# Binder interface notes: DNA polymerase III subunit chi (Idiomarina)

Target, possibly one domain of the full protein: MPSATFFLVQTTDEDEKNNLICDKIADLFRQYRKLLVVCEDQQQAELFDELLWQRPADGFIPHALVGEALPNGAPVTLSWRQSEQQPRTGMALFNLASQVPEIAQRSQHIFDLVPAPEDEKAVARERYKHYRARGCQMRTEPLTAKHN

Starting design, an antibody Fv with heavy chain (H:) and light chain (L:), each numbered sequentially: VH: EVQLQESGPSLVKPSQTLSLTCSVTGDSVTRRISSWIRKFPGNKLEYMGYINISGGTVYHPSLKSRISITRDTSKNQYYLQLNSVTTEDTATYYCASLYRGVWGAGTTVTVSS VL: DIVLTQSPATLSVTPGDSVSLSCRASQSVSLGLHWYQQKSHESPRLLIKYANMLMSGIPSRFSGSGSGTDFTLSINSVETEDFGMYFCQQFYTPLITFGGGTKLEIK

Predicted structure:
């Protein structure tokens, strides 16, 4: 049974939000061992590709952009909405984009965000409805640093 | 396509400050960690330090008292200052976007009286 | 500091030979090791990231293996353009360090 978890973003500070996302990527990598992160665009993917070298400070997170490496890629793979590269199946999905990516239909574990701005929350509600209509088990929790 | 190019003097006298510029094209210095590396005679590579996306710096501990890395985002450049140089600072200096594997062509600096 | 020790310092071979270059870390760096090639008067060229991920555009005769403390760069059937210096580099910690290099030269 597929699952979809929404993390509630409780900050409007973009740098704080990005740091919390990096921490969550690390947590999800430790839990699922293979994580596909889908960004809004290539610029956002490249930003997180760079940020993950520094955050988390004590963690080594092997990551690469989609298409950069051997066919199996890095365990954490960064992609974006309109990438021409085909993402691999069998990965947990962390969606940072405004729309549900096509790969989500084949994903067993889906993670998404509820952004802080009200107009962006409306877009997130449409993604929530999409996952629920697919029959995913839905969960919502705050976006926080891992406490283990 | 990202390109990095070093510029600065090829000869510096002992006790002076070595100042180098890295000019970046094809990407913004605010979107990449910007590094300086040097290669000594005998092919030993030393990572000198970096300036990160937010402007924070990290330096090799052996250089910390003498090094400064800064940037000018309007010119899309970043800079190395190495104070109080000695002949042991003679090396080829590279700017690099190291996590991307992109290096400049390098510039050779000789420290000599 | 994490010290990377490369061996041998020099490797003399005939084109067509297959070779292995060693990099040993003073403590575990997990998969956090890159391999570079540097030819005379050129900037370093990234061959392999994360110990075994061949970069786009690098010939398939190059491969990497290992994790933790022991890493190997292999070249199957060396070609004349492969001669030059080879460096390993760890990025497991923010204080990045390089190995001393292996010179691959024609016999």
């Amino acid at each position: 049974m597929p699952s979809a978890t929404f993390f509630l973003v409780q900050t409007t500070d973009e740098d704080e939000k990005n740091n919390l996302i990096c921490d969550k990527i690390a947590d999800l990598f430790r839990q699922y061992r293979k994580l596909l992160v889908v960004c809004e665009d290539q610029q956002q993917a490249e930003l997180f590709d760079e940020l993950l070298w520094q955050r988390p400070a004590d963690g080594f997170i092997p990551h690469a952009l989609v298409g950069e490496a051997l066919p199996n890629g890095a365990p954490v793979t960064l992609s974006w909405r309109q990438s021409e590269q085909q993402p691999r199946t069998g990965m947990a999905l962390f969606n940072l984009a405004s729309q549900v990516p096509e790969i989500a239909q084949r994903s067993q574990h889906i993670f998404d965000l509820v952004p802080a701005p009200e107009d962006e929350k409306a877009v997130a509600r449409e993604r929530y409805k999409h996952y629920r209509a697919r029959g995913c088990q839905m969960r919502t929790e705050p976006l926080t640093a891992k406490h283990n | 396509e990202v390109q990095l190019q070093e510029s600065g003097p090829s000869l510096v006298k002992p006790s002076q400050t070595l100042s180098l510029t890295c000019s970046v094209t094809g990407d913004s210095v605010t979107r990449r960690i910007s590094s300086w590396i040097r290669k000594f005679p005998g092919n030993k590579l030393e990572y000198m330090g970096y300036i990160n996306i937010s402007g924070g710096t990290v330096y090799h501990p052996s250089l910390k008292s003498r090094i400064s890395i800064t940037r000018d985002t309007s010119k899309n450049q970043y800079y190395l200052q190495l104070n109080s140089v000695t002949t042991e600072d003679t090396a080829t200096y590279y700017c690099a976007s190291l996590y991307r594997g992109v290096w400049g062509a390098g510039t050779t600096v000789t420290v000599s009286s | 500091d994490i010290v990377l020790t490369q061996s041998p310092a020099t490797l003399s071979v005939t084109p067509g030979d297959s070779v292995s270059l060693s990099c040993r870390a003073s403590q575990s760096v997990s998969l956090g090791l890159h391999w570079y090639q540097q030819k005379s008067h050129e900037s370093p060229r990234l061959l392999i990231k994360y110990a075994n991920m061949l970069m786009s555009g690098i010939p398939s005769r190059f491969s990497g293996s290992g994790s933790g403390t022991d890493f190997t760069l292999s070249i199957n059937s060396v070609e004349t353009e492969d001669f030059g210096m080879y460096f390993c580099q760890q990025f497991y910690t923010p204080l990045i360090t390089f190995g001393g290099g292996t010179k691959l030269e024609i016999k």

Every structure and every binding effect described here was computed, not measured in a laboratory.

## CDR-H3 and CDR-L1

Trial 1 introduced the mutation H:R100→Y, in CDR-H3 of the starting design. H:R100 formed salt bridges with D49 and E68 and also lay against D49 (residues without a chain prefix belong to the target). Predicted binding was greatly reduced, and the parent sequence was kept. The model no longer placed the complex with confidence, so no new contacts could be read. A likely reason is charge: tyrosine is neutral and cannot replace arginine's salt bridges to two acidic residues.

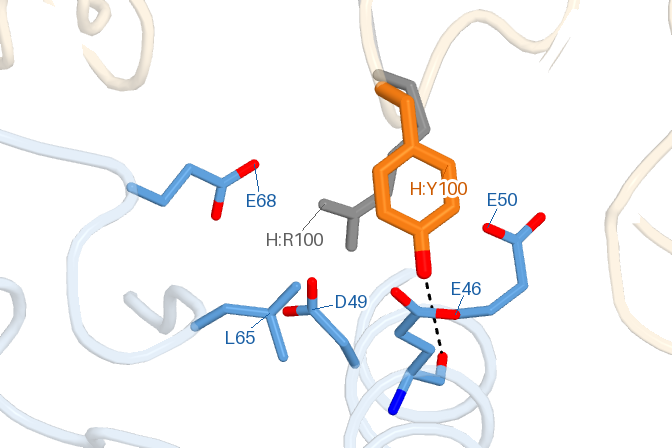
Close-up of H:R100→Y with target residues E46, D49, E50, L65 and E68; the old side chain is gray, the new one orange and the target's residues blue. These views use one predicted model apiece and draw its polar contacts as dashes; the text follows the consensus of the predictions, so the two can differ.

Trial 2 tested L:G32→F in CDR-L1. L:G32 sat at the margin of the interface, with only slight contact to F60. The mutation was predicted to destabilize the complex strongly, so glycine stayed. Here too the modelled pose was not confident enough to show what the phenylalanine touched. Glycine has almost no side chain, and the site probably had no room for a large ring.

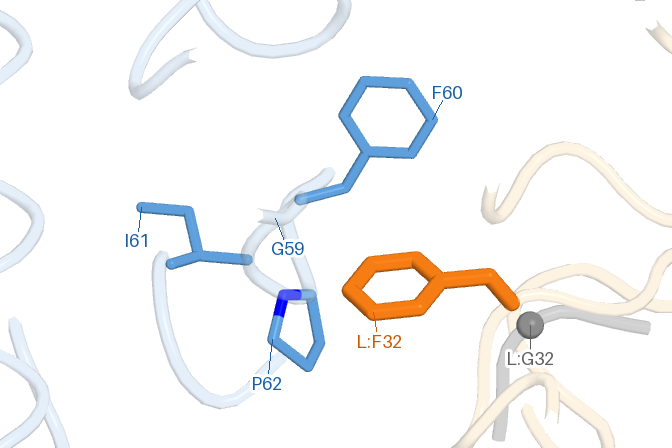
Close-up of L:G32→F with target residues G59, F60, I61 and P62.

## The CDR3 loops around W53

In trial 3 the mutation was L:F91→V, in CDR-L3. L:F91 packed against two aromatic residues of the target, W53 and F60. The modelled interaction got much stronger, and valine was carried into the parent sequence. L:V91 still packed on W53 but gave up F60. Elsewhere, L:L54 exchanged its packing on L70 for a backbone-to-backbone H-bond with the same residue, and the side chain of L:S56 formed an H-bond to the backbone of G67. The smaller side chain may have let the light chain settle more closely, though the contacts do not prove it.

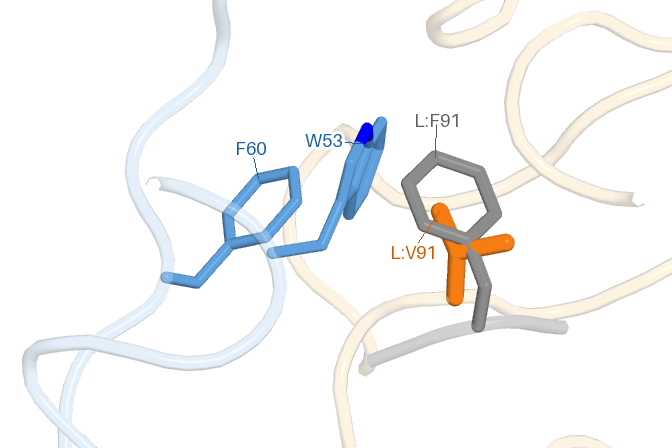
Close-up of L:F91→V with target residues W53 and F60.

Trial 4 turned to CDR-H3 with H:Y99→S. The tyrosine had packed on W53. Predicted binding was improved, and the parent sequence now carried H:S99 as well as L:V91. The serine kept contact with W53 and added an H-bond to E50, which suits a small polar side chain next to an acidic one. H:L98 also came to pack on W53. There were costs: H:R31 lost its salt bridge with E46, and H:Y50 its H-bond to Q54.

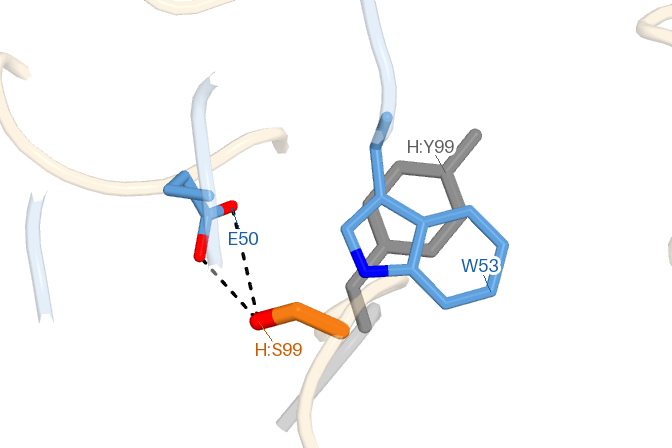
Close-up of H:Y99→S with target residues E50 and W53.

## The light-chain face

Trial 5 combined two mutations, L:S30→D in CDR-L1 and L:Y50→W in CDR-L2. L:S30 had no steady contact with the target in the parent. L:Y50 packed on P62 and H63, and its side chain made an H-bond to the backbone of H63. Together the changes were predicted to stabilize the complex, and both were kept. L:D30 formed a salt bridge with R33, a pairing of opposite charges. L:W50 retained the earlier contacts and extended them to W53 and I61, as a larger aromatic surface could. The trial does not show how much each mutation contributed.

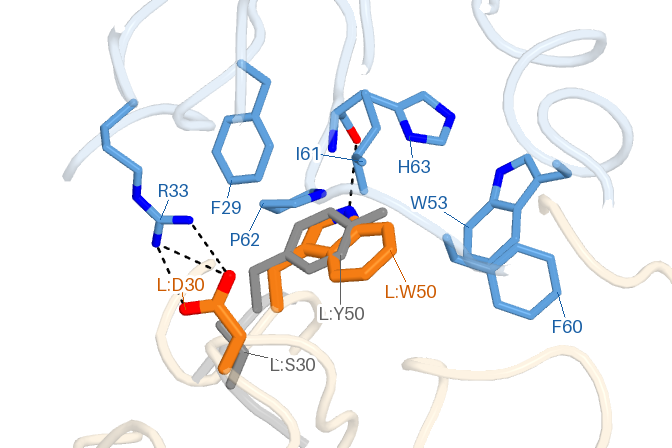
Close-up of L:S30→D and L:Y50→W with target residues F29, R33, W53, F60, I61, P62 and H63.

Trial 6 made the mutation L:I96→D in CDR-L3, where the isoleucine packed on F60. The modelled interaction became weaker, and the parent sequence was unchanged. L:D96 had no steady contact with the target. L:W50 now reached F60, but H:L98 lost its packing on W53 and H:I53 its backbone H-bond to Q54. A charged side chain is probably a poor substitute for a greasy one beside an aromatic ring.

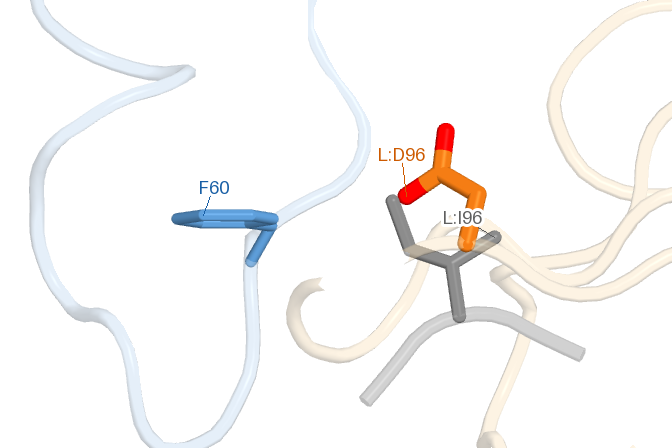
Close-up of L:I96→D with target residue F60.

In trial 7, L:L54→F altered a CDR-L2 residue that was joined to L70 by a backbone-to-backbone H-bond. Predicted binding was unchanged, and leucine was retained. L:F54 lost that H-bond and had only marginal contact with E68 and L70. The contacts alone would have suggested some loss, so they do not explain the result.

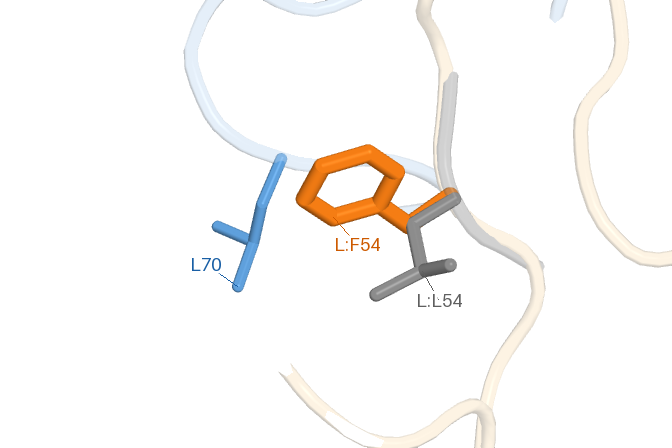
Close-up of L:L54→F with target residue L70.

## The edges of CDR-H2 and CDR-L1

Trial 8 was H:S54→G in CDR-H2. H:S54 had only a light touch on Q54. The prediction came out about level with the parent sequence, which was not altered. H:G54 had no steady contact, and the serine had probably contributed too little for its loss to matter.

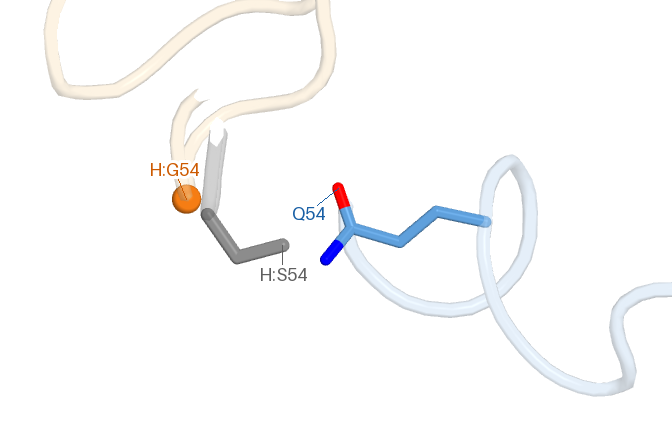
Close-up of H:S54→G with target residue Q54.

Trial 9 made a similar test at a residue of CDR-L1, with L:H34→T. The histidine just reached W53. No real change in binding was predicted, and histidine remained in the parent. The shorter threonine had no steady contact with the target, which suggests that this slight touch on W53 carried little weight.

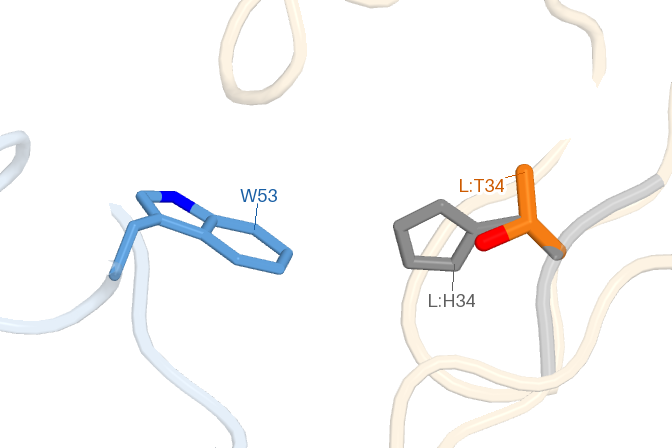
Close-up of L:H34→T with target residue W53.

## CDR-L2 and its partners

Trial 10 returned to CDR-L2 with L:W50→S. The tryptophan packed on W53, I61, P62 and H63, and its side chain held the backbone of H63 through an H-bond. Predicted binding was greatly reduced, and tryptophan stayed. L:S50 touched only F60 and P62. The salt bridge between L:D30 and R33 also disappeared, along with the packing of L:M53 on G73. Serine is probably too small to cover the surface that the tryptophan had covered.

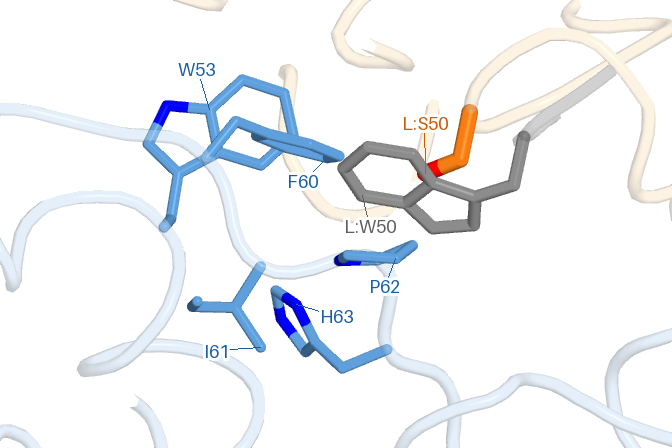
Close-up of L:W50→S with target residues W53, F60, I61, P62 and H63.

Trial 11 placed a negative charge nearby, with L:N52→D. The asparagine made slight contact with L70 and P71. Predicted binding held steady, and the parent sequence was kept. L:D52 had no steady contact, in keeping with a position at the rim where side chain identity matters little.

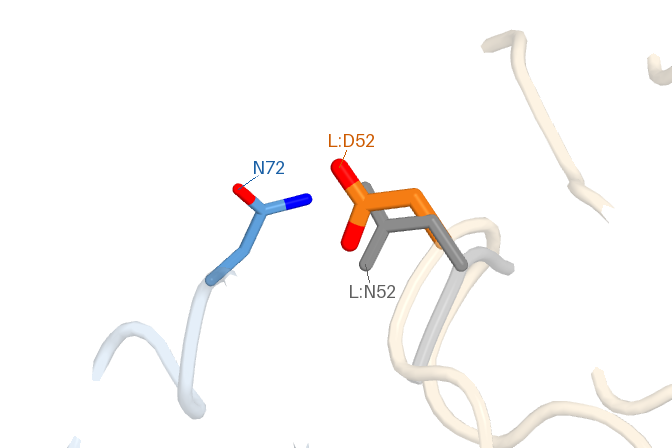
Close-up of L:N52→D with target residue N72.

Trial 12 paired H:S99→H with L:W50→Y, the second restoring the starting residue. H:S99 had an H-bond to E50 and packed on W53; L:W50 had the broad contacts described above. The pair was predicted to destabilize the complex strongly, and neither mutation was kept. H:H99 still packed on W53 but lost the H-bond to E50. L:Y50 kept its H-bond to the backbone of H63 and touched F60, but no longer I61. The L:D30 salt bridge with R33 was lost as well. Losing these polar links may explain part of the drop, but the two mutations cannot be separated.

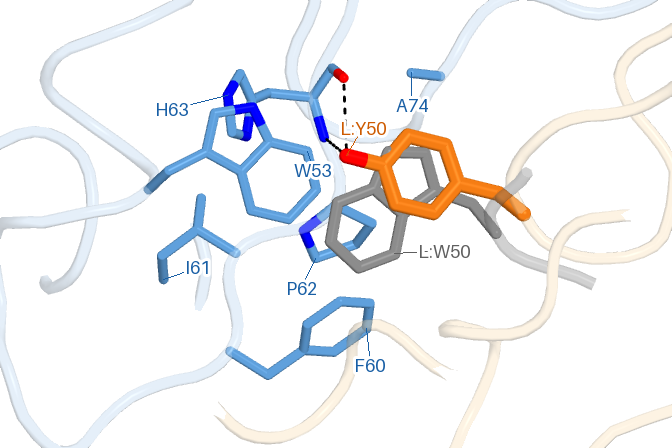
Close-up of L:W50→Y, one of the trial's two mutations, with target residues W53, F60, I61, P62, H63 and A74.

## CDR-H2 and the end of CDR-L3

Trial 13 tested H:I53→T. H:I53 packed on L51 and made a backbone H-bond to Q54. The modelled interaction was about as strong as before, and isoleucine was retained. H:T53 kept the backbone H-bond, added a side-chain H-bond to Q54 and packed on that residue instead of L51. The new polar contact may have offset the lost greasy one.

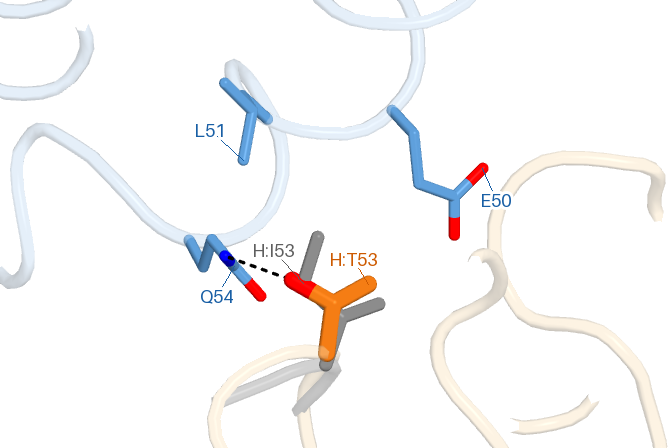
Close-up of H:I53→T with target residues E50, L51 and Q54.

Trial 14 joined H:I53→L to H:S99→D. The parent residues were H:I53, packed on L51, and H:S99, bonded to E50 and packed on W53. Predicted binding was reduced, and both mutations were dropped. H:L53 packed on E50 rather than L51, while H:D99 kept W53 but lost its H-bond to E50. H:R31 gained a salt bridge with E50, yet the backbone H-bond from H:I33 to E50 was lost. Repulsion between H:D99 and the acidic E50 is a plausible cause, but the trial does not isolate it.

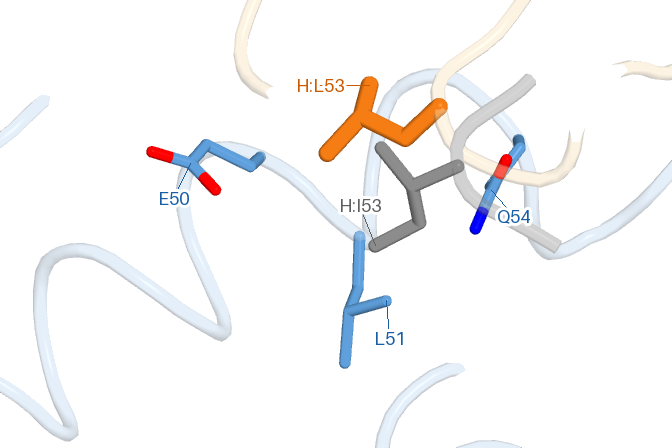
Close-up of H:I53→L, one of the trial's two mutations, with target residues E50, L51 and Q54.

Trial 15 changed L:Y92→R in CDR-L3. The tyrosine was linked to F60 through a backbone-to-backbone H-bond. Predicted binding was unchanged, and tyrosine stayed. L:R92 made the same backbone link, which may be why the new side chain mattered little, although L:L54 lost its backbone H-bond with L70.

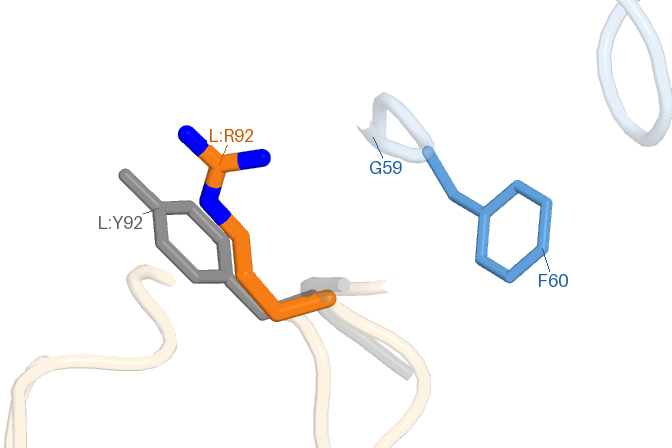
Close-up of L:Y92→R with target residues G59 and F60.

The best design overall was therefore the parent sequence established in trial 5, carrying H:Y99→S, L:S30→D, L:Y50→W and L:F91→V. It was predicted to bind far better than the starting design.

Final design: VH: EVQLQESGPSLVKPSQTLSLTCSVTGDSVTRRISSWIRKFPGNKLEYMGYINISGGTVYHPSLKSRISITRDTSKNQYYLQLNSVTTEDTATYYCASLSRGVWGAGTTVTVSS VL: DIVLTQSPATLSVTPGDSVSLSCRASQSVDLGLHWYQQKSHESPRLLIKWANMLMSGIPSRFSGSGSGTDFTLSINSVETEDFGMYFCQQVYTPLITFGGGTKLEIK

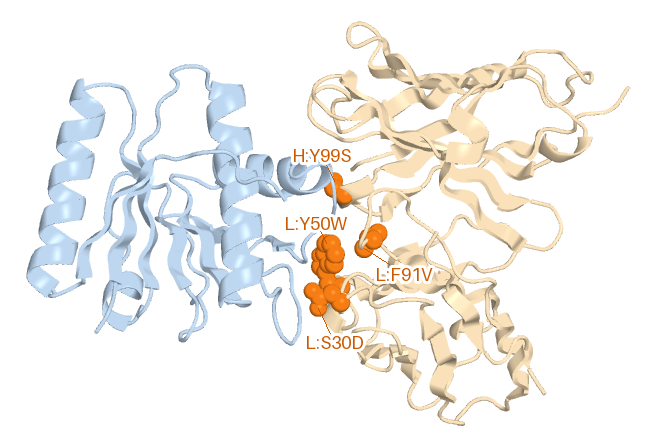
The whole final complex, with the target in pale blue, the binder in pale orange and the side chains that differ from the start as orange spheres.

## What this target wants from a binder

The predictions favor a binder that covers W53 and the stretch from F60 to H63, with polar contacts around the edge. At L:50 they favor a large aromatic side chain: serine alone was much worse. Tryptophan's advantage over tyrosine is less certain, because both comparisons included a second mutation.

At L:91, valine was favored over phenylalanine beside W53. At L:96, a greasy residue suits F60, and aspartate is best avoided. Glycine is favored at L:32, where phenylalanine was much worse.

At H:99, a small polar serine that reaches E50 was favored over tyrosine. Histidine and aspartate appeared only in weaker pairs, so the case against them is tentative. L:D30 can pair with R33, but its own contribution was never isolated.

H:R100 is best left alone on present evidence, since tyrosine was much worse there in the starting design. Its salt bridges are not among the main contacts of the final model, however, and it was not tested again.

Single mutations at H:54, L:34, L:52, L:54 and L:92 changed little, as did threonine at H:53. These positions offer more freedom, at least for the substitutions tried.